Client: The target is an ACT domain-containing protein from Anaerosphaera: MVKQLTVFIENKPGSLHKVTEILGKNNINTVTFSLADTTDFGLLRMIVSDPERARECLKGELISTHLNDVIVVQTDRTSESMFKLVSACKDYNIQYMYVWSSRGEATGVVLKVTEGEEAEKLLKDLGFKVLNEKEAYLL

The starting binder is a nanobody: QVQLVESGGGLVQAGGSLRLSCAASGFTVGKFDMYWYRQAPGKEREWVAAIFSDDGMTEYADSVKGRFTISRDNAKNTVYLQMNSLKPEDTAVYYCYVEILLPYWGQGTQVTVSA

Predicted structure:
């Protein structure tokens, strides 16, 4: 599985800017991110190039973070591929998911599910392109 | 159906303690990341604490670190927020939150800390 960086952002002006500034100064690239739109900037979920170092840099600035294990799947942009992915996960409880498009029509899908290791194995056995950290970073 | 029911709020003197409970139904508490938020009058809802399903670790907003403790009891399917050394600025409605594709909030419980 891939390490997702979860950042707890205070609801103050400039909180997101501070996070991006710290990561940028430390040469940590953001592959994708999602703000939980059920909160007012309380929860930022990120795939970054160096999640352990990102956590340490943010901790040094008193920003609360956590590293979560997530599944990253590469699909194409077809309805059929998304339907197959969602259908394969129907027996697991998906906590959240988010997507991004990379160059060349590939789509990255981040999944947080309750039985993550079992779900990851199932997706690999079904022939989904499940990425490791290095692959997710280069997507 | 996913439901969250908070309880344990009330009026307390500064320096006092309260324990909030979030009774969950329709899902298993220990399998999901669970959160406490609060909303003071005239302010936006803010994050207070989290407990993570994958490793059981906890995280806290700086304003409550060392004073508040989130925990869970899987047998009772309940999440707790132990609040110690309460301050007037902790006065808020406290909400339990879980995300299961969709956001689910409890109704909230009022905590009032008098000077």
């Amino acid at each position: 599985m891939v390490k997702q960086l979860t950042v707890f952002i205070e609801n103050k002006p400039g909180s997101l800017h501070k996070v991006t500034e710290i990561l940028g100064k430390n040469n940590i690239n953001t592959v994708t991110f999602s703000l939980a739109d059920t909160t007012d900037f309380g929860l930022l979920r990120m795939i970054v190039s160096d999640p352990e170092r990102a956590r340490e840099c943010l901790k040094g600035e008193l920003i609360s973070t956590h590293l979560n294990d997530v599944i990253v799947v590469q699909t194409d942009r077809t309805s059929e591929s998304m339907f197959k992915l969602v259908s394969a996960c129907k027996d697991y409880n998906i906590q959240y998911m988010y997507v991004w498009s990379s160059r060349g029509e590939a789509t990255g899908v981040v999944l947080k599910v309750t039985e993550g290791e079992e779900a990851e194995k199932l997706l690999k056995d079904l022939g989904f392109k499940v990425l490791n950290e290095k692959e997710a970073y280069l997507l | 159906q996913v439901q969250l029911v908070e309880s344990g709020g009330g009026l307390v003197q500064a320096g006092g303690s309260l324990r909030l409970s979030c009774a969950a139904s329709g899902f298993t508490v220990g399998k999901f990341d669970m959160y406490w938020y609060r909303q003071a009058p005239g302010k936006e809802r803010e994050w207070v604490a989290a407990i993570f399903s994958d490793d059981g670790m906890t995280e806290y907003a700086d304003s409550v670190k060392g004073r508040f403790t989130i925990s869970r009891d899987n047998a009772k399917n309940t999440v707790y927020l132990q609040m110690n050394s309460l301050k007037p600025e902790d006065t808020a409605v406290y909400y339990c939150y879980v995300e299961i594709l969709l956001p689910y909030w409890g109704q909230g419980t009022q905590v009032t800390v008098s000077a």

What does the site look like?

Consultant: The target's strands present hydrophobic F8 and L43, polar H66, N68 and Q95, and charged R45, D69 and K112. Its loops add S64, N93, I94, T114 and E115, among others. The nanobody meets these with all three CDRs and some framework, and its numbering here is sequential. Every structure and binding outcome we discuss is a computational prediction, not a measurement.

Client: The starting design is the current lead. Its D33, in CDR1, only grazes the target's N68, Q95, Y96 and K112, while F52, in CDR2, rests against F8, H66 and N68. With D33S and F52N, is the binder stronger or weaker?

Consultant: Much weaker, by prediction, with no reliable bound structure. Losing the aromatic ring is a plausible cause, but the pair cannot be separated.

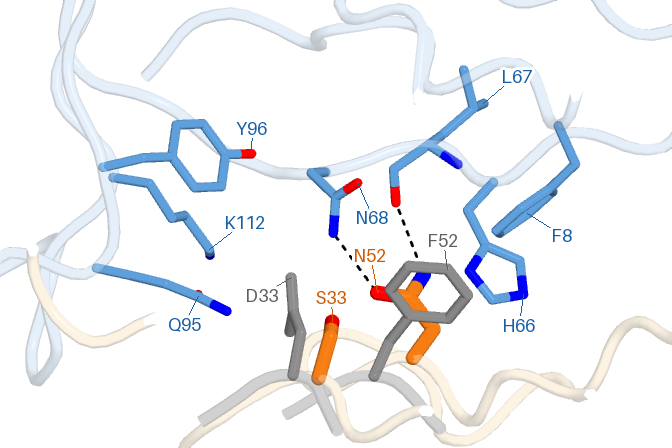
Binder substitutions D33S and F52N near target F8, H66, N68 and Q95, with old side chains gray, new ones orange and target residues blue. These views use one predicted model apiece and draw its polar contacts as dashes; a bond that most other predictions lack is treated as absent in the text.

Client: The binder's A50, in CDR2, also touches target F8. Does A50L tend to improve or spoil binding?

Consultant: It is predicted to spoil it badly, and no convincing pose emerges. The binder's Y35, W47 and F52 already surround F8, so leucine probably has no room.

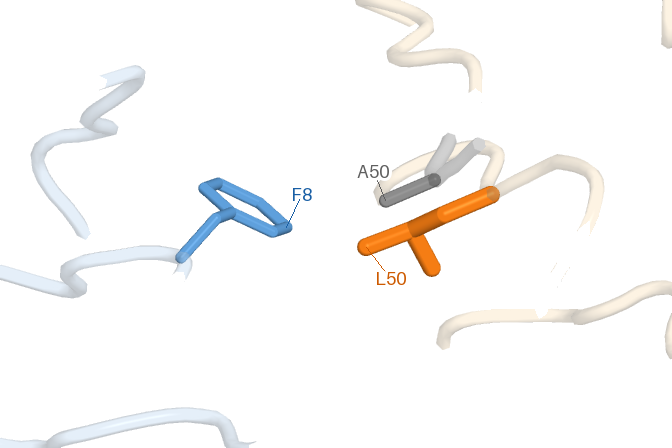
Binder substitution A50L beside target F8.

Client: In CDR1, K31 forms a salt bridge with target E115 and a backbone hydrogen bond to Q95. In CDR2, D55 hydrogen-bonds to target H66. Any penalty from K31I with D55P?

Consultant: Yes, a large predicted penalty, with the binder's placement uncertain. Isoleucine gives up the charge and proline restricts the loop's backbone; either could be responsible.

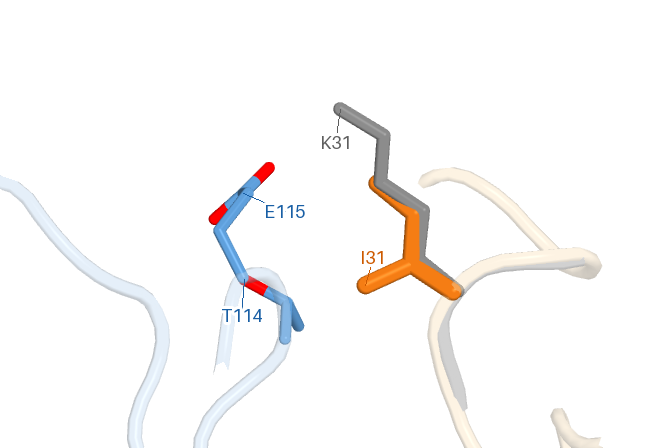
Binder substitution K31I near target T114 and E115, with the variant laid onto the earlier design's pose.

Client: Take that same D55, bonded to target H66. How does D55N alone fare against the current lead?

Consultant: About equally in the prediction, so the lead stands. Asparagine hardly reaches H66, which suggests that neither the hydrogen bond nor the charge contributes much.

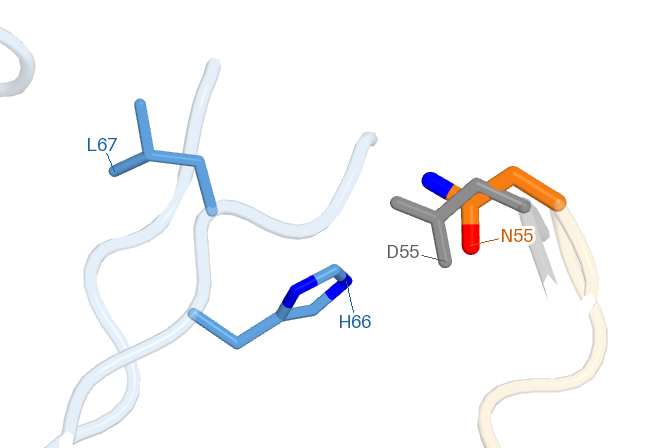
Binder substitution D55N near target H66 and L67.

Client: Besides F52 on the target's F8, H66 and N68, CDR2 has D54, which hydrogen-bonds to the backbone of target D69 despite their like charges. Should I expect F52H with D54N to leave binding intact or change it?

Consultant: Expect a change, much for the worse, with no dependable pose. Histidine may be too polar for F8, though D54N could share the blame.

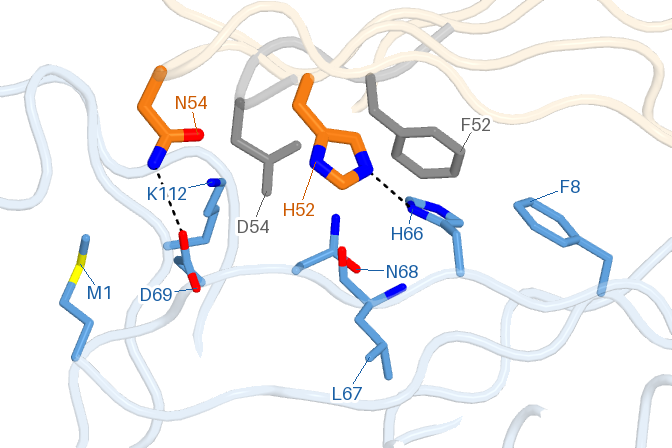
Binder substitutions F52H and D54N near target F8, H66, N68 and D69.

Client: In CDR3, L101 lies against target I94 and makes a backbone-to-backbone hydrogen bond with Q95. Would you call L101F stronger or weaker?

Consultant: Neither; predicted binding is comparable, and the lead stays. Phenylalanine touches target M97, and its backbone bonds to both I94 and Q95. Elsewhere, binder D54 gains a salt bridge with K112 and E99 meets Y96. These additions bring no net gain, so the backbone pairing may matter more than side-chain bulk here.

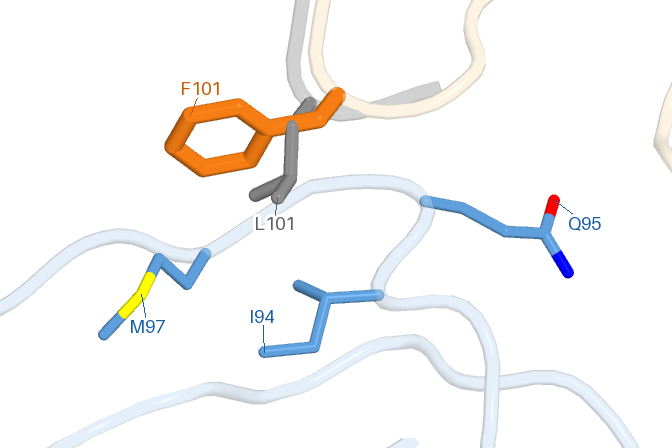
Binder substitution L101F beside target I94, Q95 and M97.

Client: Back to F52 and its contacts with target F8, H66 and N68. Does F52S alone help or harm binding?

Consultant: It harms predicted binding. Serine loses F8 and only brushes H66 and N68. A new salt bridge from binder D54 to target K112 apparently cannot make up for the ring's packing.

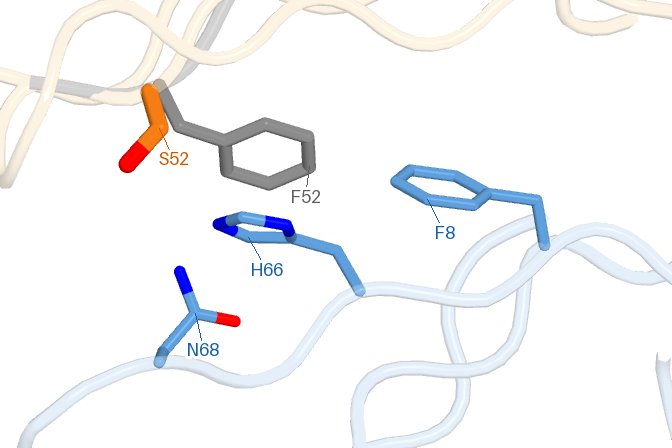
Binder substitution F52S near target F8, H66 and N68.

Client: F52Y keeps a ring at that spot, and D54I replaces the aspartate bonded to target D69's backbone. Any penalty from the pair?

Consultant: Yes, a heavy one in the prediction, and no trustworthy complex. The added hydroxyl may not fit, or isoleucine may be unsuitable beside D69. Tyrosine cannot be judged by itself from this.

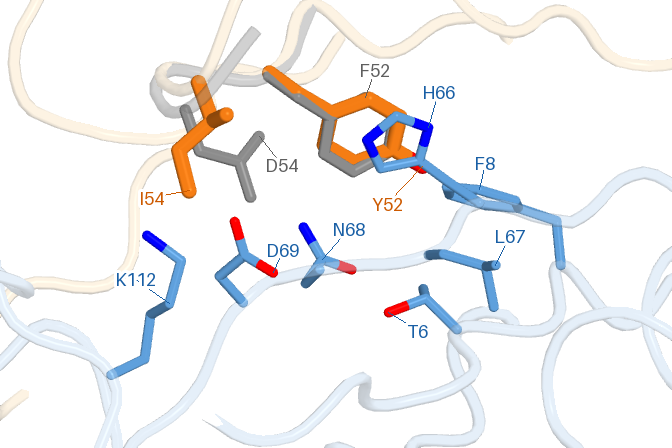
Binder substitutions F52Y and D54I near target F8, H66, N68 and D69, with the variant laid onto the earlier design's pose.

Client: S53, in CDR2, skims the target's Q95 and K112, while L101 lies on I94 and pairs with Q95's backbone. How does S53D with L101E fare?

Consultant: It is predicted to fare better, and becomes the current lead. D53 forms a salt bridge with K112 and a hydrogen bond to Q95. E101 still lies against I94, and its backbone bonds to both I94 and Q95. The new charge pair is an attractive explanation, but neither substitution is isolated.

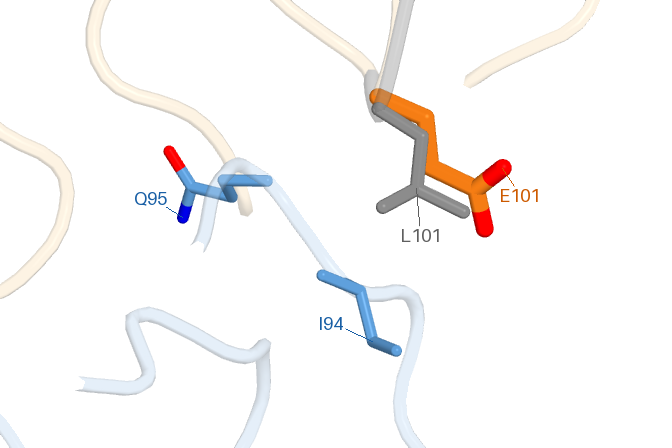
Binder substitution L101E beside target I94 and Q95.

Client: I100, in CDR3, makes only glancing contact with target I94 and Q95. Does I100V leave binding intact or change it?

Consultant: It changes predicted binding for the better, so V100 joins D53 and E101 in the current lead. Valine is just as marginal at I94 and Q95, so the contacts do not explain the gain.

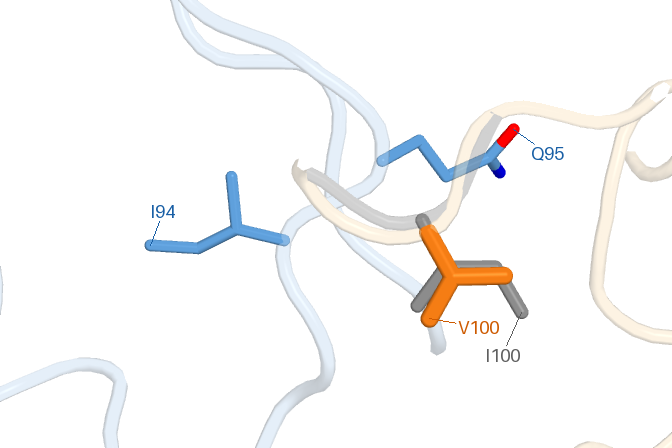
Binder substitution I100V near target I94 and Q95.

Client: In this lead, F52 rests on target F8 and H66. Does F52D make a stronger or weaker binder?

Consultant: Far weaker, as modelled. Aspartate touches and hydrogen-bonds to H66, and binder E59 also meets H66. But position 52 loses F8, and binder D33 loses a hydrogen bond to N68. A polar bond seems a poor trade for covering F8.

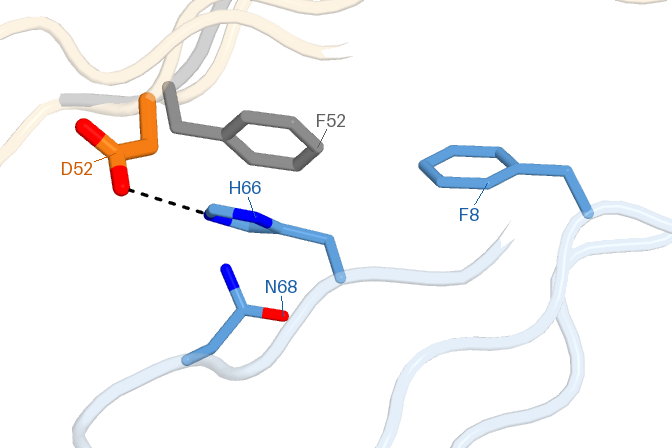
Binder substitution F52D near target F8, H66 and N68.

Client: And F52T, replacing the same ring on F8 and H66 with an uncharged, branched side chain: does it improve or spoil binding?

Consultant: It spoils predicted binding severely. Threonine keeps H66 but misses F8. Serine, aspartate and threonine all lose that contact, suggesting this position needs hydrophobic reach.

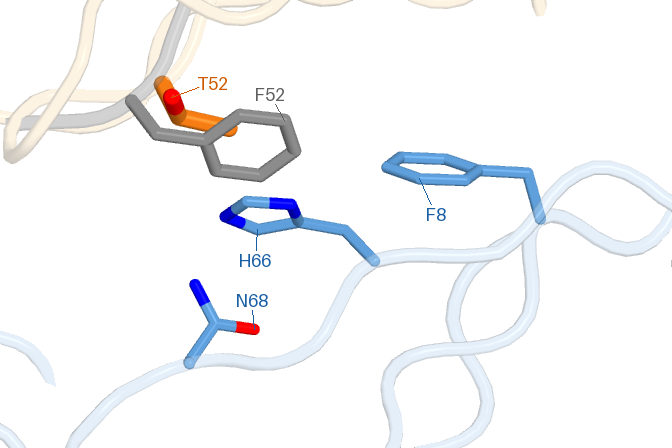
Binder substitution F52T near target F8, H66 and N68.

Client: In CDR1, G30 has no consistent contact with the target, and F32 sits against its Q95 and T114. Any penalty from G30R with F32Q?

Consultant: None; the prediction is a bonus, and both enter the current lead. R30 forms a salt bridge with E115, while Q32 stays against Q95 and hydrogen-bonds to it and N93. Binder D33 now packs against Q95, and F52 against N68. In exchange, hydrogen bonds from binder D33 to N68, D53 to Q95 and Y60's backbone to S64 disappear, and D53 nears the like-charged D69. Polar side chains seem to suit this polar patch, though the credit belongs to the pair.

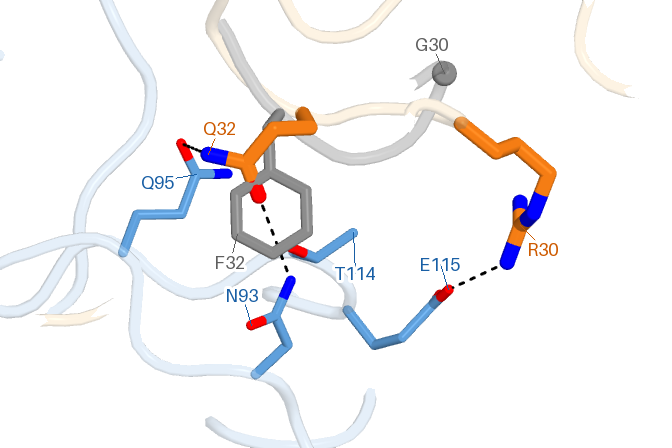
Binder substitutions G30R and F32Q near target N93, Q95, T114 and E115.

Client: K31 now only brushes the target's Q95, T114 and E115, while E99, in CDR3, has a salt bridge with target R45. How does K31L with E99Y fare?

Consultant: Far worse in the prediction, with no credible pose. Losing the charge pair with R45 is a likely cause. However, both designs with a hydrophobic residue at 31 do poorly, so K31L may contribute.

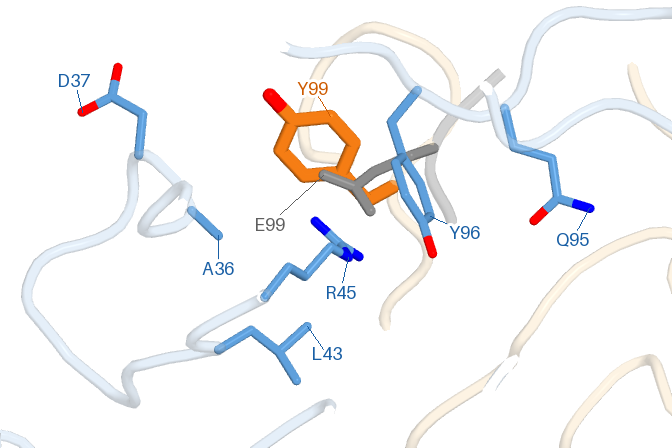
Binder substitution E99Y near target L43, R45, Q95 and Y96.

Client: Binder R30 pairs with target E115, and D33 packs against Q95 and bonds to it through its backbone. Should R30K with D33L leave binding intact or change it?

Consultant: Expect it to change greatly for the worse, with no well-defined pose. Lysine keeps the positive charge, so suspicion falls more on leucine among polar neighbors, but that remains an inference.

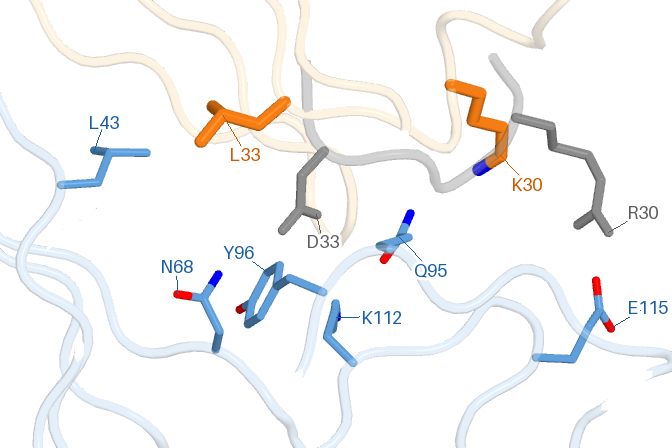
Binder substitutions R30K and D33L near target N68, Q95, K112 and E115.

Client: Which design is best overall?

Consultant: The one carrying G30R, F32Q, S53D, I100V and L101E. It is predicted to bind far better than the start, with a confidently modelled interface: QVQLVESGGGLVQAGGSLRLSCAASGFTVRKQDMYWYRQAPGKEREWVAAIFDDDGMTEYADSVKGRFTISRDNAKNTVYLQMNSLKPEDTAVYYCYVEVELPYWGQGTQVTVSA

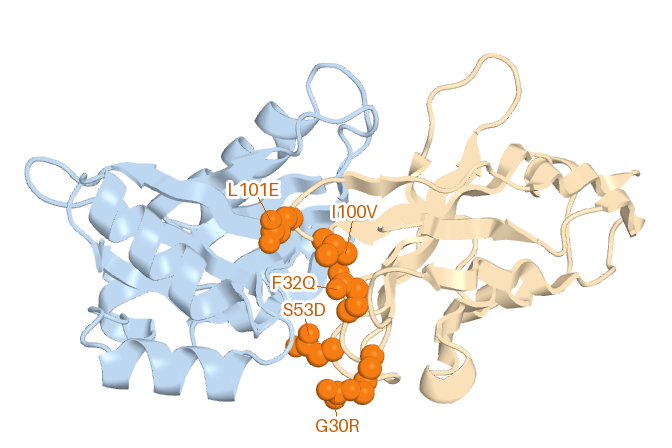
The final complex, with the target pale blue, the binder pale orange and side chains that differ from the start as orange spheres.

Client: So what does this target want from a binder?

Consultant: The predictions favor a snug hydrophobic enclosure for target F8, made by binder Y35, W47, a small A50 and, with the clearest evidence, phenylalanine at 52. Binder F52, M57 and E59 also cover H66.

Around that core they favor complementary charges: binder R30 with target E115, D53 with K112, and E99 with R45. Target Q95 is met by polar Q32 and D33 and by the backbone of position 101, which accepts quite different side chains. Valine is preferred to isoleucine at 100, and asparagine is tolerated at 55.

They argue against leucine at 50 and small polar residues at 52. Hydrophobic replacements at 31, 33, 54 and 99, and proline at 55, also call for caution, though each appears only alongside another substitution.